Engineer: The target is dUTP diphosphatase, with this sequence: MKTRGFEVVKTENRKFAAETISLPLRGDKGSAGYDFFSNETVDIAPLKQHIFWTDVKSYMLEDEVLKVYIRSSVGIKKGLVLSNGTGIIDASYYNNPGNDGNIGIAIRNQSGENVRVEKGERIAQGIFEKYLLADEDNVANEARIGGVGSTGR

The starting design is an 80-residue minibinder: MLTEEEFDRHLRHFRRLAEAIGKPQFAELFEDDDSEKALQDFLAFFPGDAEAYRIFAKLKQNPDDLQRFREELRAFLRSQ

In silico complex, binder last:
Amino acid sequence: MKTRGFEVVKTENRKFAAETISLPLRGDKGSAGYDFFSNETVDIAPLKQHIFWTDVKSYMLEDEVLKVYIRSSVGIKKGLVLSNGTGIIDASYYNNPGNDGNIGIAIRNQSGENVRVEKGERIAQGIFEKYLLADEDNVANEARIGGVGSTGR
Amino acid sequence: MLTEEEFDRHLRHFRRLAEAIGKPQFAELFEDDDSEKALQDFLAFFPGDAEAYRIFAKLKQNPDDLQRFREELRAFLRSQ
Repeated sequence: MKTRGFEVVKTENRKFAAETISLPLRGDKGSAGYDFFSNETVDIAPLKQHIFWTDVKSYMLEDEVLKVYIRSSVGIKKGLVLSNGTGIIDASYYNNPGNDGNIGIAIRNQSGENVRVEKGERIAQGIFEKYLLADEDNVANEARIGGVGSTGR
Repeated sequence: MLTEEEFDRHLRHFRRLAEAIGKPQFAELFEDDDSEKALQDFLAFFPGDAEAYRIFAKLKQNPDDLQRFREELRAFLRSQ
């Protein structure tokens, strides 16, 4: 029985079909975060952003979230940030029909210089967490119960 | 091929997503001609929006819908 983890997306949803995809892993025994790797070497011009497609999808329990943070190795040393702050990946993203759950990490270069990210470099880390719901949890899109292909939206 | 009503409903959904973060965040993603790439890159910012990915899957079934959707979203992102 699977609880949480990482898989490579289906071949038709890969952006890097010729590459061997490294699944996220912790840097050492004391680390809470799973490191995501760049599948490409890219130069990011000042104030521009790049989407690092991982070709990795993540499964988790319905009350869990995978939070993605920039790594200090690229954040502090190179002036790179996540374009929208902390990344939030929930259980419904896995196997979605649009891209199979392929995780894309959007990173912006906030330095005044061109920044190179090398293939195989650790660019972000993900931490699995449980999350709680507020009282009177009103969802914007109440799910219809029943029907073929019904979803939680 | 989507009906005009379906197309407009789906476009409104994506417009709400863009406004939630801020339209300037997305401007550069739509600079090249690859409609699938532009929309997929846009959706990298919304991994929790199952409806958006379902819509994307539908758009990919018809290249004319996909291209038109990308062009109309691009125009929205440039508007004030």

Where do they meet?

Analyst: The binder's second helix lies by target Lys48 and Gln49, and its third covers a strand surface formed by target Ile51, Trp53, Gly104 and Ala106. The following loop and fourth helix reach target Tyr93 and the loop from Asn96 to Asn99. Every structure and binding outcome here is computed, and none comes from measurement.

Engineer: Each candidate is compared with the parent sequence, meaning the best design so far. What does Ala57His do in the binder's fourth helix?

Analyst: It is predicted to be strongly deleterious. Binder Ala57 rests against target Pro97, and with histidine there is no reliable pose for the complex. The ring is probably too large for the space a methyl group fills.

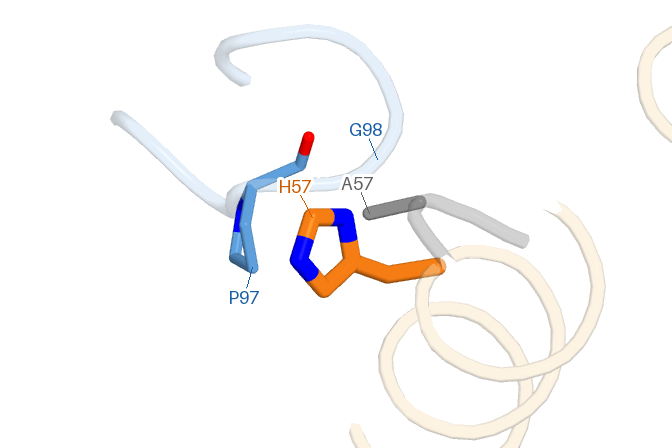
Ala57His near target Pro97 and Gly98, with the old side chain gray, the new one orange and target residues blue. Only one of the repeated predictions is pictured each time, with dashes for its possible hydrogen bonds; the text counts only contacts that most of the models share.

Engineer: And Asp49Trp, in the loop before that helix?

Analyst: This is predicted to impair binding severely. Binder Asp49 has no stable contact with the target, so no lost interaction explains why the placement becomes uncertain. A bulky aromatic residue may disturb a loop that suits a small polar one.

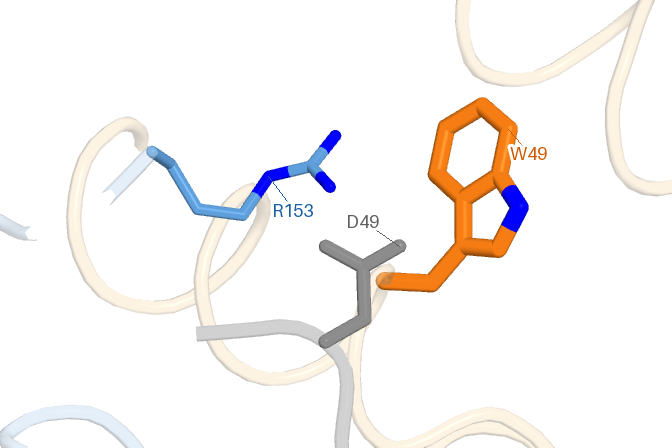
Asp49Trp overlaid on the parent's pose, near target Arg153.

Engineer: How does Ala57Met fare?

Analyst: It too is predicted to be highly deleterious. Alanine's fit against target Pro97 gives way to a complex that cannot be modelled with confidence. Methionine is flexible and nonpolar, which suggests that size matters here more than histidine's polarity.

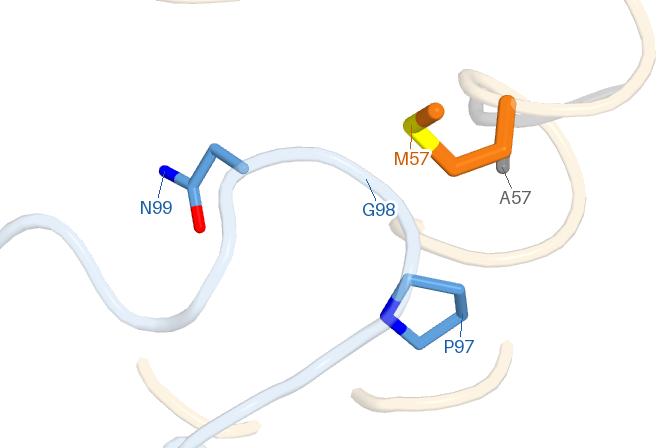
Ala57Met overlaid on the parent's pose, beside target Pro97, Gly98 and Asn99.

Engineer: What about Asp64Glu, in the fifth helix?

Analyst: The change is predicted to be beneficial and enters the parent sequence. Neither residue keeps a contact with the target, and elsewhere binder Glu28 loses its salt bridge to target Lys48, so the contacts do not explain the gain. Glutamate generally favors helices more than aspartate does, which might help the binder's fold.

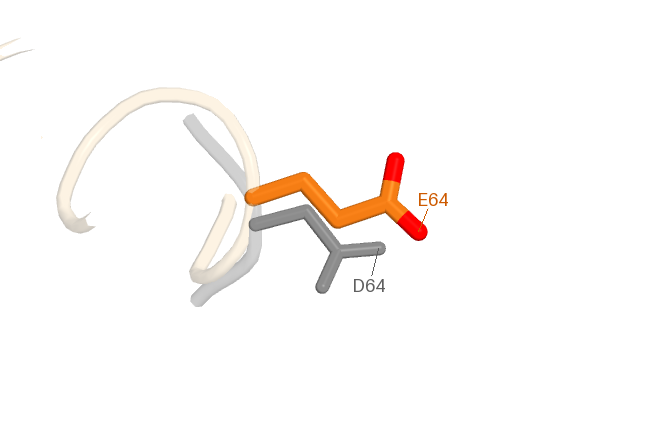
Asp64Glu, with no target residue close enough to be drawn.

Engineer: What happens with Ala50Ile/Tyr53Phe, both in the fourth helix?

Analyst: Together they are predicted to improve binding, and both are carried forward. Binder Ala50 only grazes target Ser92, whereas isoleucine packs against Ser92 and Tyr93. At binder position 53, phenylalanine gives up tyrosine's hydrogen bond to target Tyr93, but still lies against Tyr93, Asn96 and Asn99 and adds Gly98. Fuller nonpolar packing may outweigh the lost bond, though neither change can be credited alone.

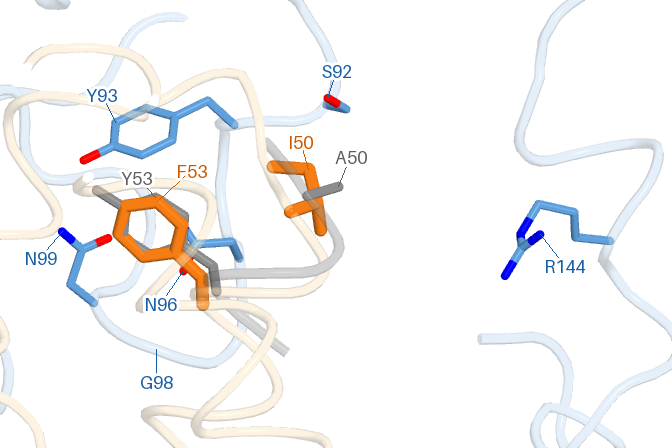
Ala50Ile/Tyr53Phe with target Ser92, Tyr93, Asn96, Gly98 and Asn99.

Engineer: Does Gln25Glu matter, in the second helix?

Analyst: Yes, it is predicted to be deleterious. Binder Gln25 makes a backbone hydrogen bond to target Gln49, while glutamate forms a salt bridge with target Arg108 instead. Meanwhile, binder Glu28 loses its hold on target Gln49, and binder Leu29 comes off target Ile51. The new charge pair seems to cost more in neighboring contacts than it supplies.

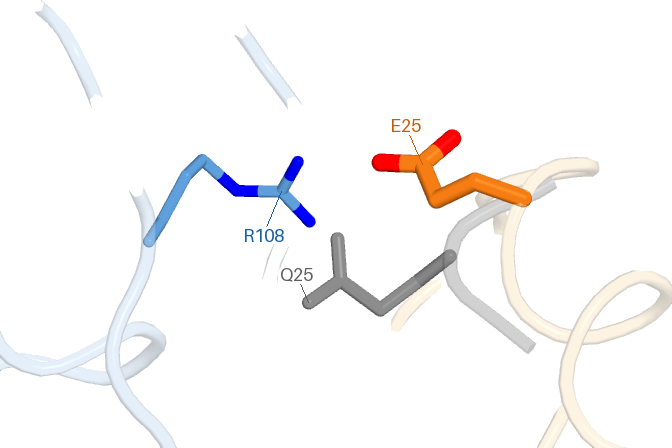
Gln25Glu near target Arg108, with the earlier binder overlaid on the new pose.

Engineer: What is the prediction for Pro47Asp, in the loop after the third helix?

Analyst: It is predicted to impair binding greatly. Binder Pro47 nestles against target Ile89 and Tyr93, and the aspartate version finds no dependable pose. The change probably puts a charge on a nonpolar patch, and it also removes proline's restraint on the loop.

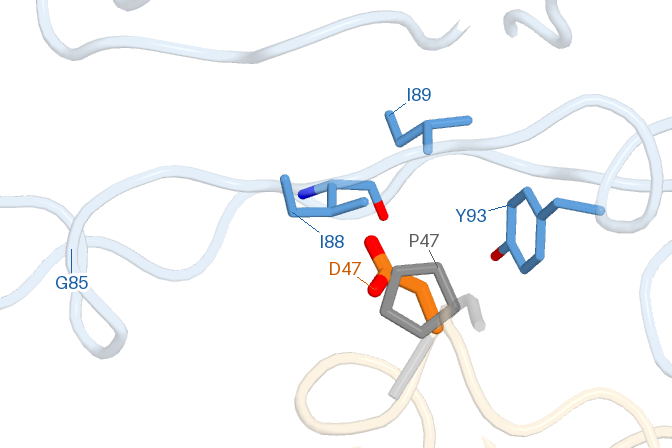
Pro47Asp with target Gly85, Ile88, Ile89 and Tyr93.

Engineer: And Asp41Glu, in the third helix?

Analyst: That is predicted to be sharply deleterious. Binder Asp41 lies against target Ile51 and hydrogen-bonds to target Trp53, but with glutamate the docking is uncertain. The charge is the same, so the extra methylene likely puts the carboxylate out of position.

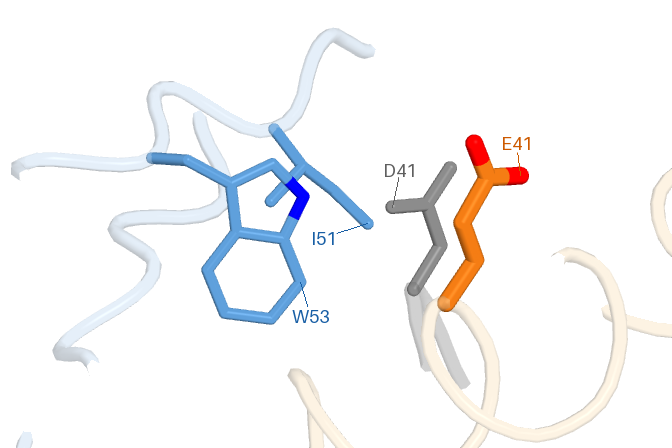
Asp41Glu beside target Ile51 and Trp53.

Engineer: How about Ala57Leu?

Analyst: Leucine is also predicted to impair binding severely, leaving no trustworthy arrangement in place of alanine's contact with target Pro97. Histidine, methionine and leucine differ in chemistry but are all larger than alanine, so the helix probably runs too close to the target loop to admit them.

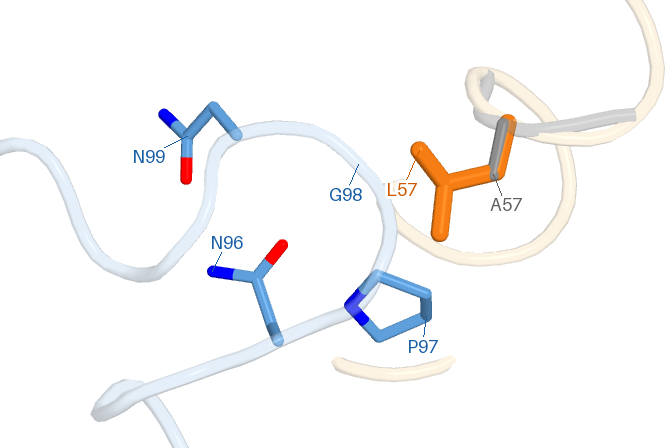
Ala57Leu overlaid on the parent's pose, by target Asn96, Pro97, Gly98 and Asn99.

Engineer: What does Glu28Arg/Ile50Leu give?

Analyst: The pair is predicted to be strongly deleterious, with no convincing pose. In the parent sequence, binder Glu28 touches target Lys48 and Gln49, hydrogen-bonds to the Gln49 backbone and forms a salt bridge with target Arg108. Arginine could repel those basic residues, and leucine could fit target Ser92 and Tyr93 less well than isoleucine. Their effects cannot be separated here.

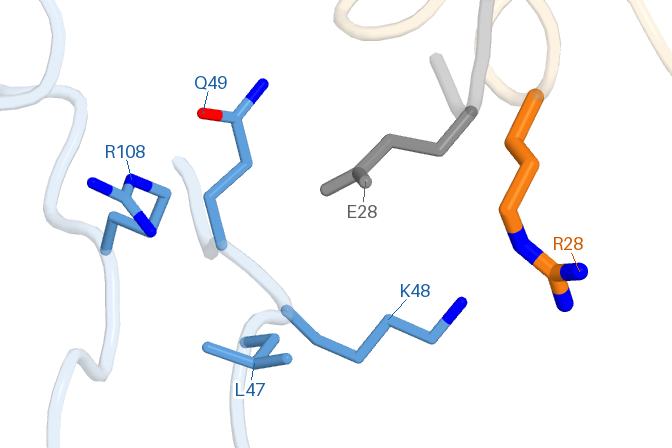
Glu28Arg with target Leu47, Lys48, Gln49 and Arg108.

Engineer: And Glu28Ser on its own?

Analyst: It is predicted to impair binding. Serine keeps none of glutamate's contacts with target Lys48, Gln49 or Arg108, presumably because it is short and uncharged. Binder Phe45 gains contact with target Gln49, while binder Ala44 loses target Gly104, suggesting a shift along the interface.

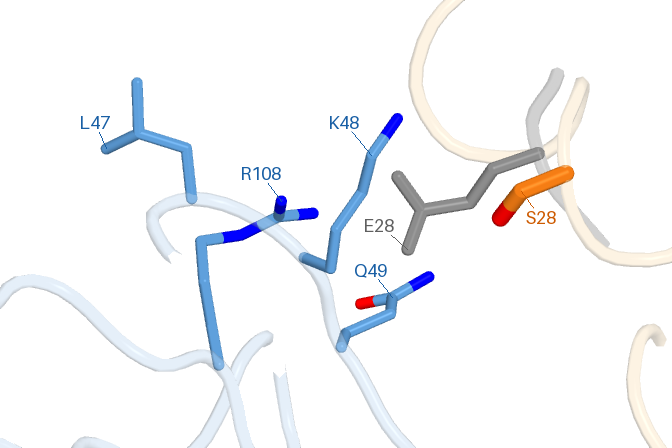
Glu28Ser near target Leu47, Lys48, Gln49 and Arg108.

Engineer: What about Arg9Ile, in the first helix?

Analyst: The change is predicted to be highly deleterious. Binder Arg9 leans on target Val148, near the end of the target chain, and isoleucine leaves the binder's placement unresolved. That peripheral contact hardly explains so large an effect. Replacing a charged residue with a beta-branched nonpolar one might unsettle the helix.

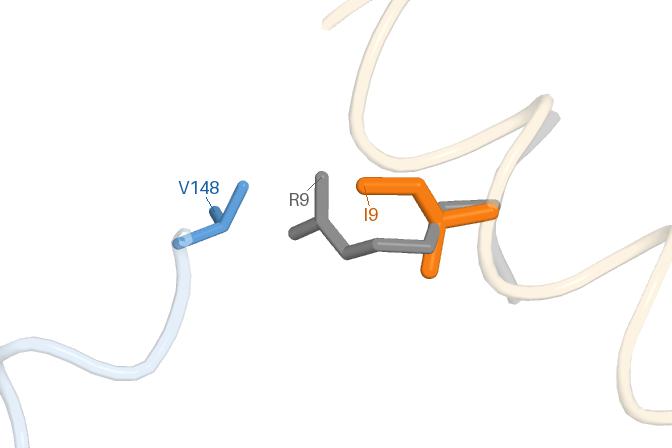
Arg9Ile overlaid on the parent's pose, near target Val148.

Engineer: How does Ala44Asn do, in the third helix?

Analyst: It is predicted to impair binding heavily. Binder Ala44 tucks against target Ile51, Trp53 and Gly104, and no well-defined complex emerges with asparagine. A larger, polar amide probably crowds this largely nonpolar spot without finding hydrogen-bond partners.

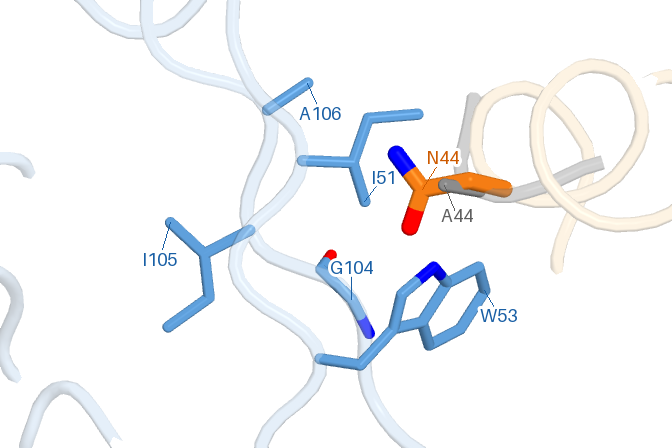
Ala44Asn among target Ile51, Trp53, Gly104, Ile105 and Ala106.

Engineer: And Gln40Ser, a turn earlier?

Analyst: This is predicted to be beneficial, and it joins the parent sequence. Binder Gln40 lies against target Trp53, whereas serine hydrogen-bonds to target Lys15. The gain comes even though binder Leu29 loses contact with target Ile51. A short hydroxyl side chain may suit this edge by engaging the lysine while leaving room beside the tryptophan.

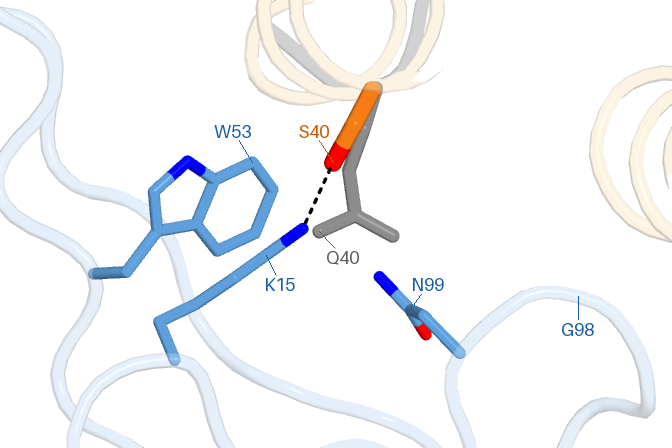
Gln40Ser with target Lys15, Trp53, Gly98 and Asn99.

Engineer: What happens with Glu28Arg/Asp41Ser?

Analyst: Together they are predicted to be severely deleterious, and the pose becomes unreliable. Binder Glu28 can no longer supply an acidic partner for target Arg108, and serine may be too short to reproduce the contacts of binder Asp41 with target Ile51 and Trp53. Both candidates containing Arg28 fare badly, but each carries another change, so arginine's share is unknown.

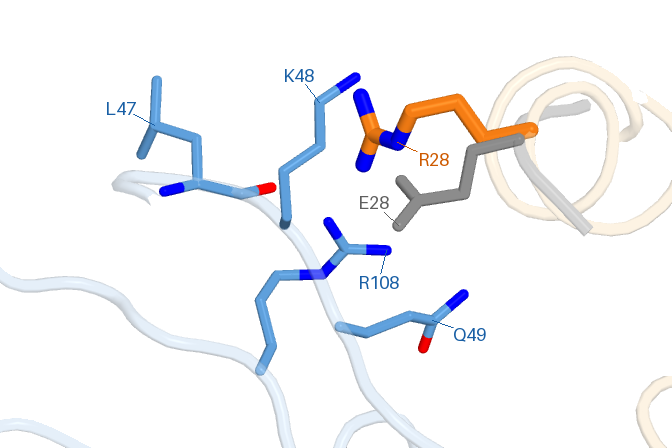
Glu28Arg overlaid on the parent's pose, near target Lys48, Gln49 and Arg108.

Engineer: And Asp41Leu/Lys60His?

Analyst: This combination is predicted to impair binding greatly, again without a credible pose. Leucine's side chain cannot make the hydrogen bond from binder Asp41 to target Trp53. In the fourth helix, histidine may not reach the target Gly98 backbone, to which binder Lys60 hydrogen-bonds. Either loss or both could be responsible.

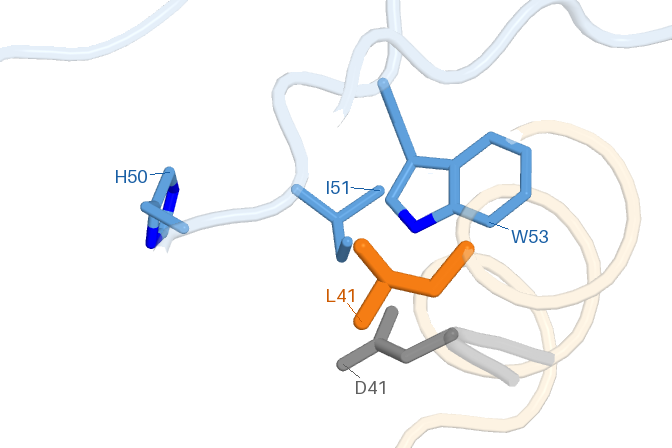
Asp41Leu overlaid on the parent's pose, by target His50, Ile51 and Trp53.

Engineer: What does Glu28Met do?

Analyst: Methionine is predicted to be deleterious. It merely brushes target Lys48 and Gln49, losing glutamate's hydrogen bond to the Gln49 backbone and its salt bridge with target Arg108. Since both short serine and long methionine fall behind, the carboxylate appears to be what counts.

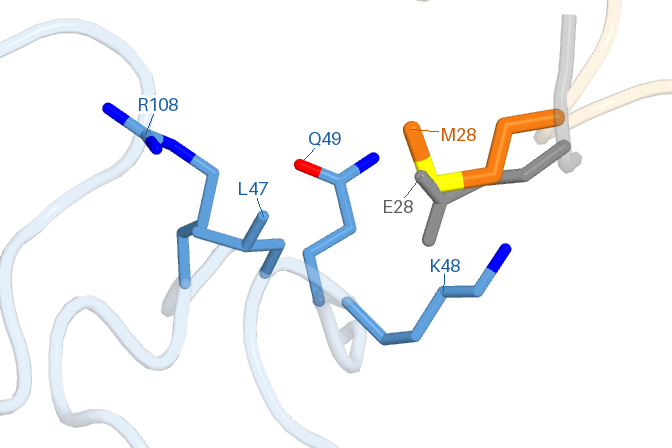
Glu28Met with target Leu47, Lys48, Gln49 and Arg108.

Engineer: How does Ser40Ile/Ala44Gly fare?

Analyst: It is predicted to be strongly deleterious, and the complex cannot be placed with confidence. Isoleucine lacks the hydroxyl that binder Ser40 offers target Lys15. Glycine removes the methyl group that meets target Ile51, Trp53 and Gly104, and may also loosen the helix. Neither change is isolated.

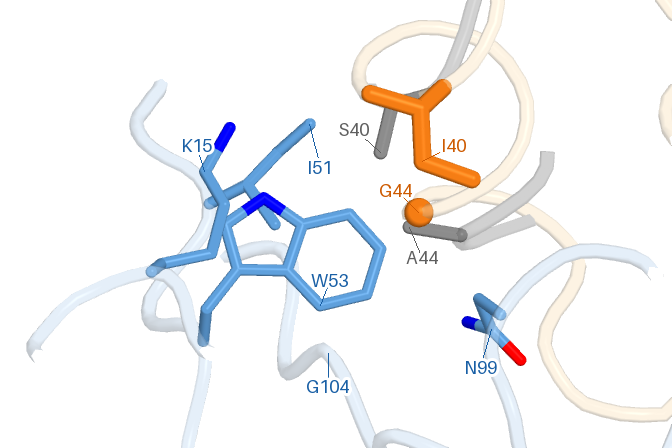
Ser40Ile/Ala44Gly with target Lys15, Ile51, Trp53, Asn99 and Gly104.

Engineer: Which design comes out best overall?

Analyst: The one carrying Gln40Ser/Ala50Ile/Tyr53Phe/Asp64Glu, which is predicted to bind far better than the start and has a confidently modelled interface. Its sequence is: MLTEEEFDRHLRHFRRLAEAIGKPQFAELFEDDDSEKALSDFLAFFPGDIEAFRIFAKLKQNPEDLQRFREELRAFLRSQ

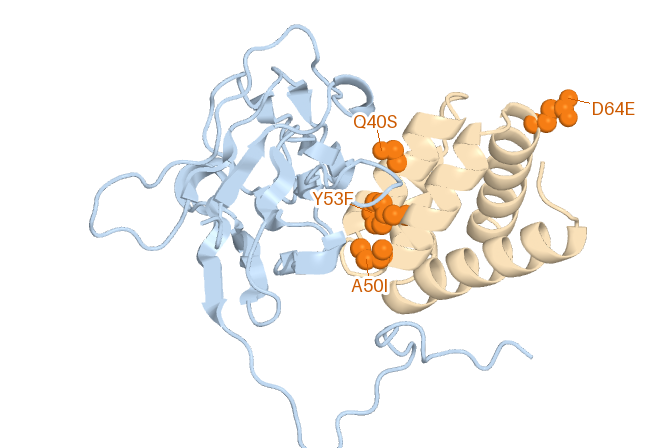
The final complex, with the target pale blue, the binder pale orange and the side chains that differ from the start as orange spheres.

Engineer: So what does this target want from a binder?

Analyst: The predictions favor a close nonpolar fit bordered by well-placed polar groups. Small alanines suit binder position 44, against target Ile51, Trp53 and Gly104, and position 57, against target Pro97. Binder Pro47 and the Ile50 and Phe53 pair surround target Tyr93. Binder Phe45 and Phe56 add packing on the target's strands and loop respectively, though neither is varied.

Among the binder's polar residues, the predictions favor neutral Gln25 and acidic Glu28 facing target Gln49 and Arg108, Ser40 for target Lys15, and the short Asp41 for target Trp53. Binder Lys60 bonds to the target Gly98 backbone, but its separate value is unknown. Away from the main interface, Glu64 is preferred, as are Arg9 over isoleucine and Asp49 over tryptophan, for reasons the contacts leave open.

In the binder, the predictions argue against added bulk at 44 or 57, an acid at 25 or 47, a longer acid at 41, and removing the carboxylate at 28.